Student: The target is a bacterial DUF192 domain-containing protein: MTMRFDAVVSVRFLQSAEGGRRTDIVGQVYACPLFVAGRVFACRVLLQEGRAVLGESYELPVAFLFPEDALAVANVGEGVSLWEGRTIARGRILRVAWRRLQE

The starting nanobody is: QVQLQESGGGLEQPGGSLRLSCATSGVTSSIFLIGWYRQAPGKQRELVATFLIGGITHYADFVEGRFTISRDNAKNTVYLQMNGLRPEDTAVYYCHAFAYDPGGSGNKEYWGQGTQVTVSS

A model of the two together, with the target as the first chain:
Amino acid sequence: MTMRFDAVVSVRFLQSAEGGRRTDIVGQVYACPLFVAGRVFACRVLLQEGRAVLGESYELPVAFLFPEDALAVANVGEGVSLWEGRTIARGRILRVAWRRLQE
Amino acid sequence: QVQLQESGGGLEQPGGSLRLSCATSGVTSSIFLIGWYRQAPGKQRELVATFLIGGITHYADFVEGRFTISRDNAKNTVYLQMNGLRPEDTAVYYCHAFAYDPGGSGNKEYWGQGTQVTVSS
Repeated sequence: MTMRFDAVVSVRFLQSAEGGRRTDIVGQVYACPLFVAGRVFACRVLLQEGRAVLGESYELPVAFLFPEDALAVANVGEGVSLWEGRTIARGRILRVAWRRLQE
Repeated sequence: QVQLQESGGGLEQPGGSLRLSCATSGVTSSIFLIGWYRQAPGKQRELVATFLIGGITHYADFVEGRFTISRDNAKNTVYLQMNGLRPEDTAVYYCHAFAYDPGGSGNKEYWGQGTQVTVSS
């Protein structure tokens, strides 16, 4: 399986006391909604360390389920949040992958 | 947990219509994405339409305005209204959902068993 990434985000996972998850995330890949520019998109994020610790910040590669729709509004510097029934992480877009226009 | 049950498939003529239903049960309030995929024999499963949290819909290009996804929250049911059916729409249609797990095991993906749609003269 090849994991293709459409963007990189820098996010901090909220503490439980801030309304985040109750436990750390364990796993290499985590699927969730991502909010950006007032829109929501399904995505998978890569957790290179195999986990995300509550309260910690990470630079995460992101693969969108529908990349063209998401990339139409996901600009560098835009605020983002990850969601699991509530906001669980907040941050910004660091980098966006270009496909056709960069040729 | 979430369970998905499709219905409404069948045989139809070109130009005809069908409405597919996906009944959801279990922790349905945790669903943040739900929609339809299809798989024709010998082909990979492909997106048809989705309904995202916040009421946002997405359609594959091949739909060309012929299909409409909708939701009845009181019945916990998502519909795919298919109009202008063509022979190339022949496939097994699957209901698909992503849901968060309030117990903290992460977001999970769910599939129904599928319902056959056949379009032939």

Tutor: Every structure and verdict here reflects how a computer model sees the interface, not a laboratory measurement.

Student: Should the binder variant H58→R, numbered sequentially along the chain, be considered a downgrade from the starting design?

Tutor: No, it is predicted to be essentially a lateral move. This CDR2 position gains a longer, positively charged side chain, but neither version docks reliably, so there are no contacts to compare. The starting design remains our template.

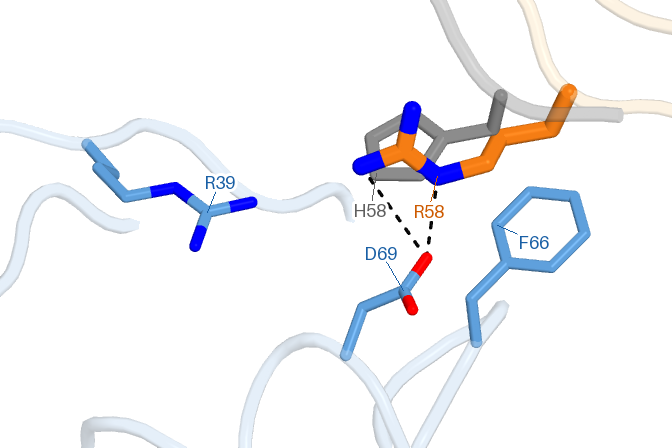
H58→R is shown with target R39, F66 and D69, the old side chain in gray, the new one in orange and the target's residues in blue. Each close-up shows one of several predicted models, with close polar atoms joined by dashes; the text counts only contacts that most of the models share.

Student: What's the binding verdict on T50→K/F98→I?

Tutor: Unfavorable: weaker predicted binding. CDR2 gains a charge and CDR3 loses an aromatic ring. With the binder's placement still uncertain, neither change can be singled out, and both are dropped.

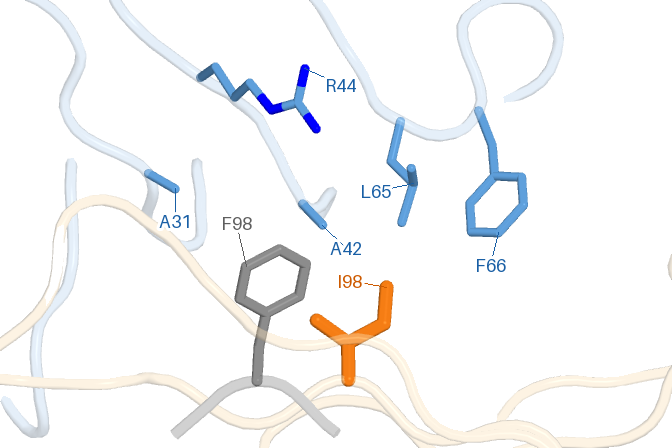
F98→I is shown with target A31, A42, R44, L65 and F66.

Student: Is L52→K/G106→I going to bind the target worse?

Tutor: Yes, worse in the prediction. A hydrophobic CDR2 residue becomes charged, and a flexible CDR3 glycine becomes bulky. There is no dependable pose to show which matters, and the template stays as it is.

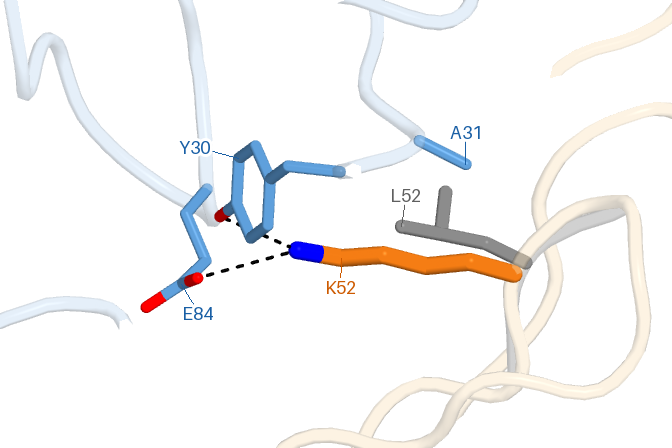
L52→K is shown with target Y30, A31 and E84, the old binder overlaid on the new pose.

Student: Does G104→T count as a downgrade from the template?

Tutor: Yes, a predicted downgrade, so it is left behind. Threonine may restrict the shapes CDR3 can adopt, though no trustworthy contacts back that up.

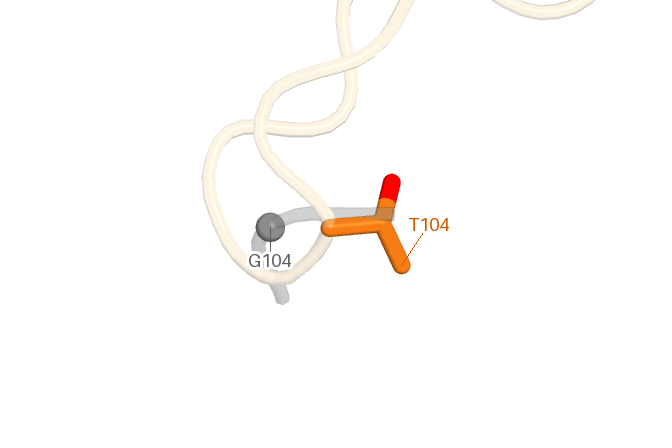
G104→T is shown with the old binder overlaid on the new pose.

Student: What's the verdict on I53→V?

Tutor: Indifferent: no real change in expected binding. This CDR2 side chain loses a carbon but stays branched and hydrophobic. Docking remains unresolved, and the template keeps isoleucine.

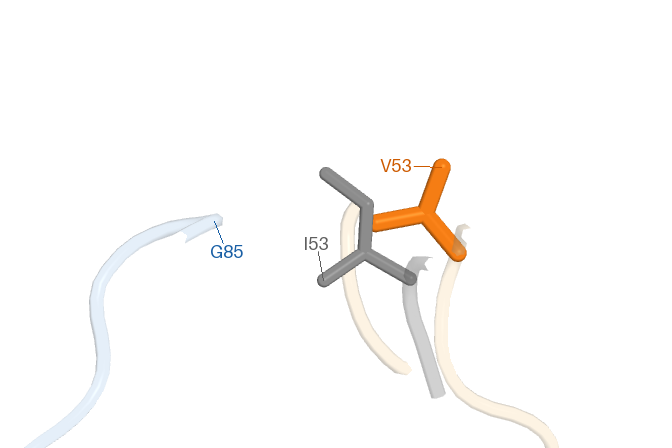
I53→V is shown with target G85, the old binder overlaid on the new pose.

Student: Will I56→L bind worse?

Tutor: Yes, it is modelled as worse. Leucine only moves the branch point of this CDR2 side chain, and without a settled pose the loss goes unexplained. Isoleucine stays.

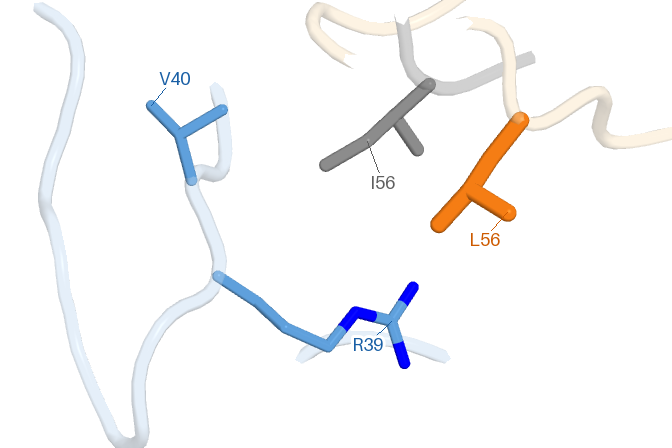
I56→L is shown with target R39 and V40.

Student: Should F98→L/P102→D be considered a downgrade?

Tutor: No, a large predicted upgrade, and it becomes the template. With these CDR3 changes, the binder takes up a well-defined pose. Its D102 lies against target R21 and R22, forms a salt bridge with target R86, and hydrogen-bonds through its backbone to target T23. Binder L98 only grazes target A31 and R44.

An acidic side chain plausibly suits this arginine-rich patch, despite the like charge of target E84 nearby, and removing proline may also free the loop. The changes arrive together, though, so neither earns the credit alone.

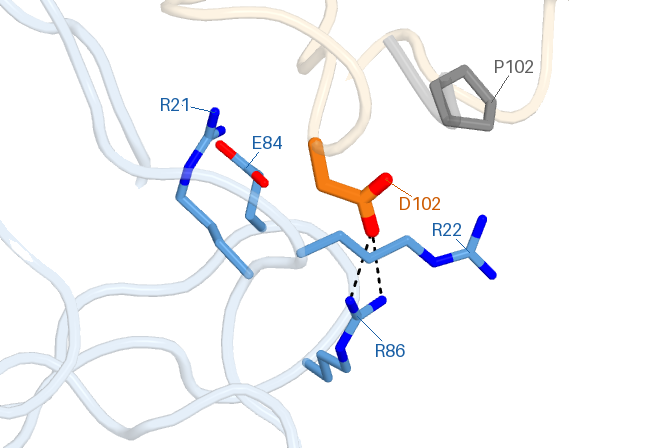
P102→D is shown with target R21, R22, E84 and R86, the old binder overlaid on the new pose.

Student: What's the binding verdict on D101→N?

Tutor: Favorable: stronger predicted binding, and the change carries forward. In CDR3, D101 only brushes target R21 and E84, whereas N101 hydrogen-bonds to that arginine through its backbone. Binder D102 gains a salt bridge to target R21 and a hydrogen bond to the backbone of target R22, while binder Y100 bonds to the backbone of target G85.

In exchange, binder G104 gives up backbone bonds to target R21 and T23, and binder S105 loses its backbone pairing with target V26. Removing a negative charge near target E84 may let the loop settle more favorably.

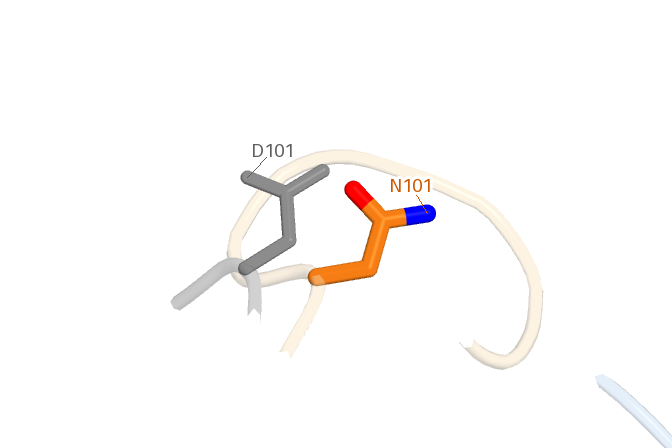
D101→N is shown in close-up.

Student: On this template, is G104→T going to bind worse?

Tutor: Yes, the prediction is worse, so glycine stays. Either residue at this CDR3 position only skims target V26, but with threonine, binder D102 loses its packing against target R21 and a hydrogen bond to target T23. The cost seems indirect, perhaps because a branched residue bends the loop differently.

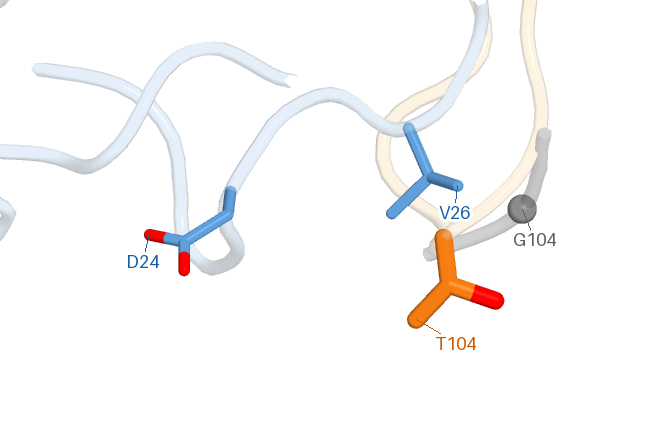
G104→T is shown with target D24 and V26.

Student: Would D102→E/G106→H be a downgrade?

Tutor: Yes, a large predicted downgrade, and neither CDR3 change is kept. Binder E102 still forms salt bridges, with target R22 and R86, but lacks aspartate's bridge to target R21, its close packing and its hydrogen bonds to target R22 and T23. Binder G106 pairs backbone to backbone with target V26, whereas H106 merely grazes target V26 and G27. Binder N101 also loses its bond to target R21.

Keeping the negative charge is apparently not enough, though the two changes cannot be separated here.

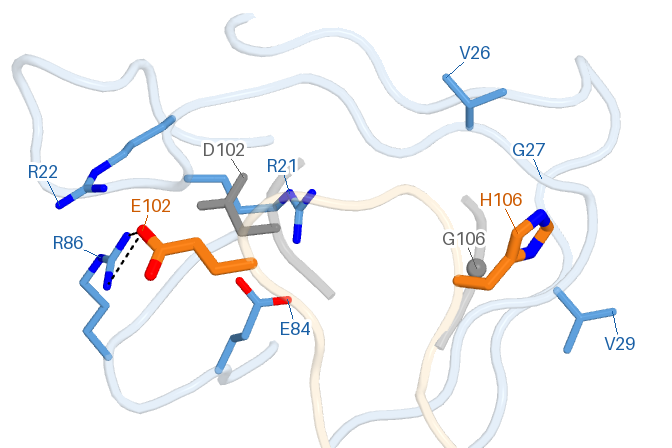
D102→E/G106→H is shown with target R21, R22, V26, G27, E84 and R86.

Student: What's the verdict on G106→P?

Tutor: Unfavorable: much weaker computed binding, so the template stands. Proline rests against target G27, but this CDR3 position's backbone bond to target V26 disappears. Binder D102 also loses its packing on target R21 and its hydrogen bonds to target T23. Proline has no amide hydrogen to donate and constrains the backbone, and either property could disrupt this pairing.

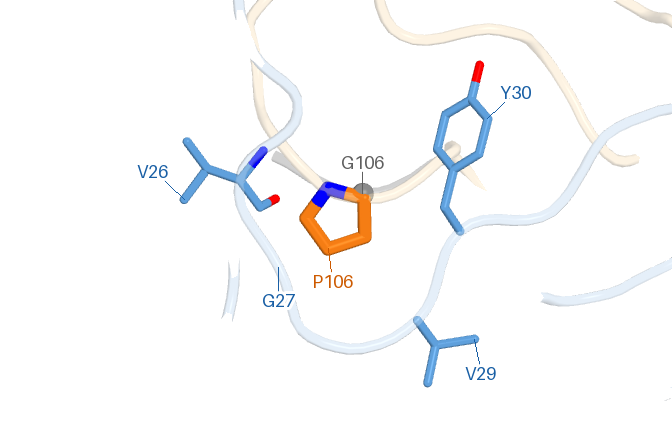
G106→P is shown with target V26, G27, V29 and Y30.

Student: Is G106→T going to bind worse?

Tutor: Yes, it is predicted to be worse, though less severely than proline, and is also dropped. Threonine loses the backbone bond to target V26 and only lightly touches target V26, G27 and V29. Binder D102 and G103 lose their hydrogen bonds to target T23. New contacts, from binder H58 to target D69 and from binder G104 to target T23, do not compensate.

Threonine does have an amide hydrogen, so glycine's small size or backbone freedom is the likelier common explanation.

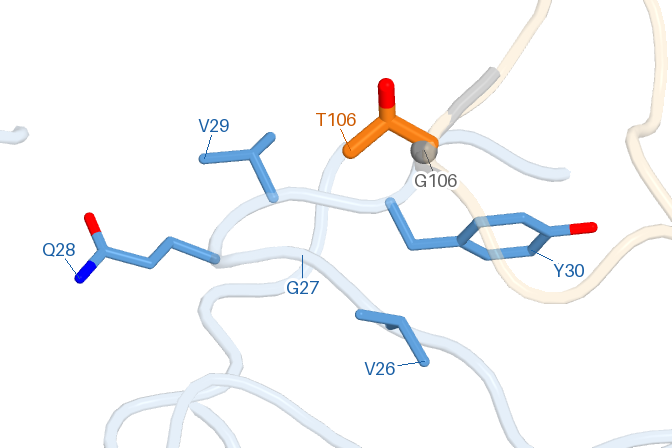
G106→T is shown with target V26, G27, Q28, V29 and Y30.

Student: Should we regard G103→N as a downgrade?

Tutor: Yes, a large one in the prediction, and glycine is retained. In CDR3, G103 bonds through its backbone to target T23, while N103 makes only glancing contact with target R21 and T23. Next door, binder D102 loses its salt bridge to target R21 and its side-chain bonds to target T23, gaining just a backbone bond to that threonine. Glycine probably permits a turn that aims the aspartate at its partners.

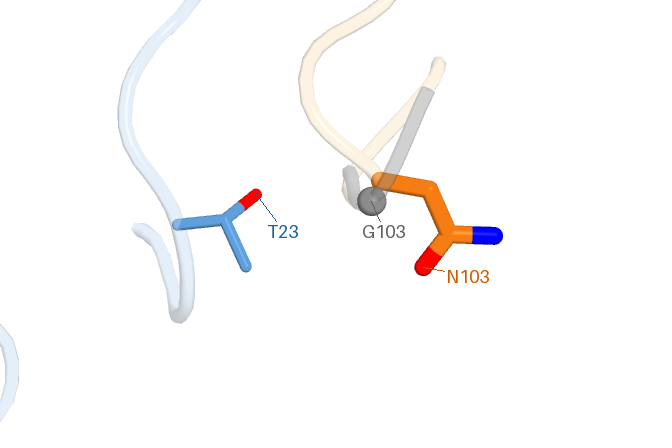
G103→N is shown with target T23.

Student: What's the binding verdict on D102→G?

Tutor: Unfavorable: far weaker expected binding, so aspartate stays. Glycine manages a backbone bond to target T23, but the salt bridges to target R21 and R86 vanish, along with the side chain's packing and hydrogen bonds. Elsewhere in CDR3, G103 loses its bond to target T23, and Y100 its packing against target G85. This single change supports the idea that the aspartate anchors the loop.

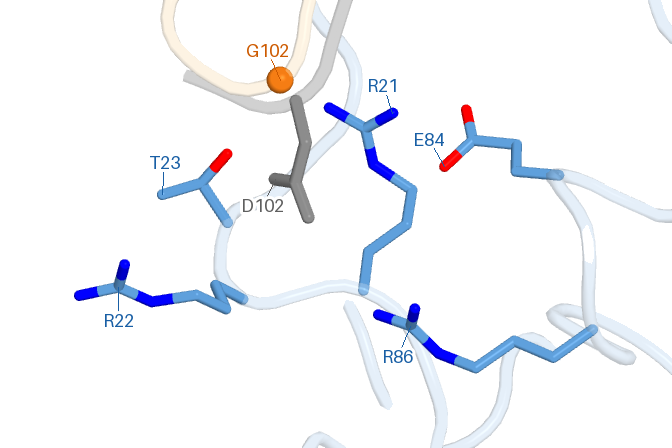
D102→G is shown with target R21, R22, T23, E84 and R86.

Student: Will I56→V/N101→E bind the target worse?

Tutor: Yes, far worse as modelled, and both are discarded. CDR2 actually gains contact: V56 sits more snugly on target V40 than isoleucine does, and binder I53 meets target F35. In CDR3, however, E101 has no stable partner, where asparagine bonds to target R21. Binder D102 loses its packing and salt bridge with that arginine, and binder Y100 its bond to target G85, while binder G104 and S105 regain earlier backbone bonds.

This roughly reverses the effects of D101→N, suggesting that negative charge is unwelcome at binder position 101, although the valine may contribute.

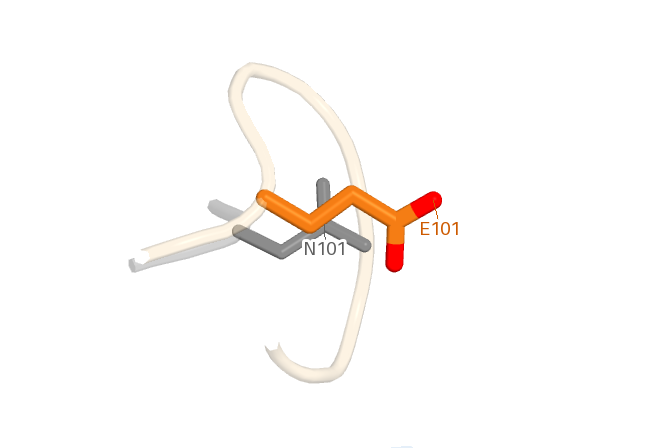
N101→E is shown in close-up.

Student: Is Y100→R a downgrade from the template?

Tutor: Yes, a large predicted downgrade, so it is not adopted. This CDR3 tyrosine lies against target P33, E84 and G85 and hydrogen-bonds to the backbone of that glycine. With arginine, the binder no longer has a reliable pose. A flat aromatic ring probably fits this surface better than a flexible, charged chain.

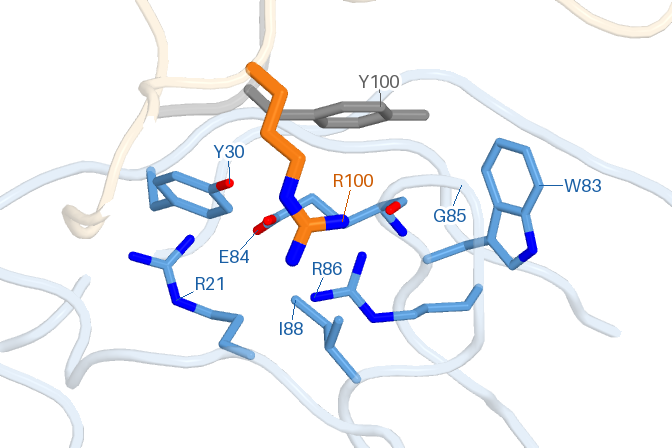
Y100→R is shown with target R21, Y30, W83, E84, G85 and R86, the variant overlaid on the earlier design's pose.

Student: What's the verdict on T57→K/S105→V?

Tutor: Favorable: stronger predicted binding, making this the template. In CDR3, S105 hydrogen-bonds to the backbone of target V26, whereas V105 packs against that residue. Binder Y100 loses its packing on target G85, and CDR2 position 57 has no lasting target contact before or after. Bringing two valines together is a plausible hydrophobic gain, but no variant separates it from the lysine's effect.

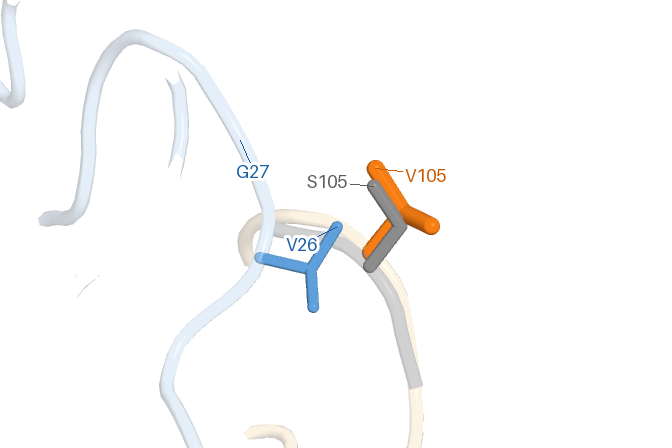
S105→V is shown with target V26 and G27.

Student: On this template, is I53→V going to bind worse?

Tutor: No, it is expected to bind about equally, and the template keeps isoleucine. In CDR2, I53 rests on target P33 and W83, while the shorter valine just reaches the proline. That extra packing apparently adds little.

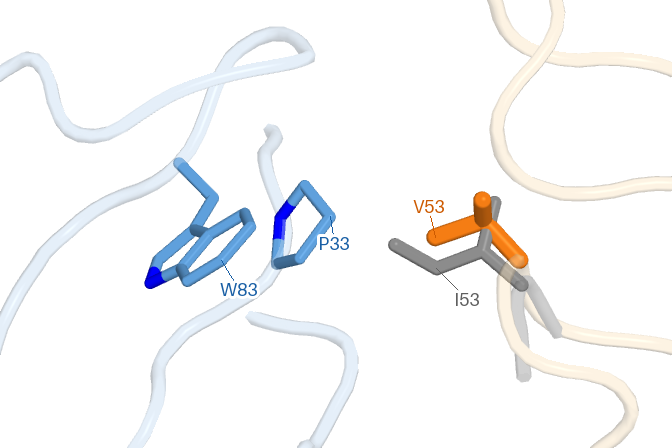
I53→V is shown with target P33 and W83.

Student: Which design is best overall?

Tutor: The one carrying T57→K/F98→L/D101→N/P102→D/S105→V, which has a confidently modelled interface and is predicted to bind far better than the start: QVQLQESGGGLEQPGGSLRLSCATSGVTSSIFLIGWYRQAPGKQRELVATFLIGGIKHYADFVEGRFTISRDNAKNTVYLQMNGLRPEDTAVYYCHALAYNDGGVGNKEYWGQGTQVTVSS

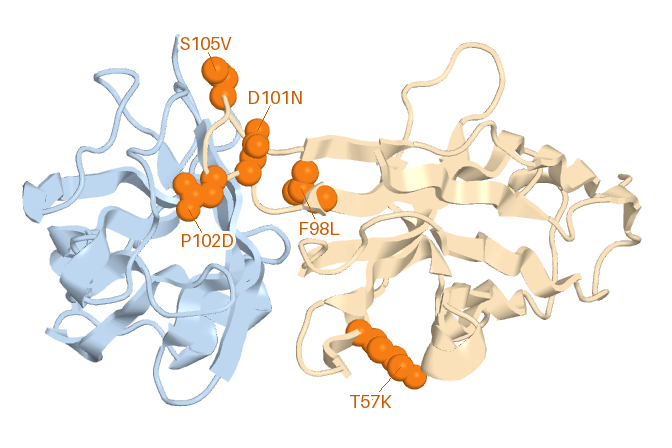
The whole final complex is shown with the target in pale blue, the binder in pale orange and the side chains that differ from the start as orange spheres.

Student: So what does this target want from a binder?

Tutor: The predictions favor a CDR3 that fits closely along the target's loops. They favor aspartate at binder position 102 to engage target R21, R22 and T23, a neutral asparagine at 101 beside it, and tyrosine at 100 against target P33, W83 and E84. Glycine is preferred at binder positions 103, 104 and 106, apparently allowing backbone bonds to target T23 and V26. Valine at binder position 105 suits target V26, though it, K57 and L98 are supported only as parts of paired changes.

Around that loop, the modelled interface is largely hydrophobic. Binder F32 covers target A31 to P33, and binder L52 covers target V40 to A42, while binder L33, L47, T50 and H58 gather around target L65 and F66. Binder N107 adds packing at target Y30 and A31, with a hydrogen bond to the latter's backbone. These positions are less well tested, and binder position 53 tolerates a slightly smaller side chain.

Above all, the predictions argue against replacing the binder's CDR3 glycines, removing its D102 or exchanging its Y100 for arginine, and, less certainly, against lengthening the acid at 102 or placing a second one at 101.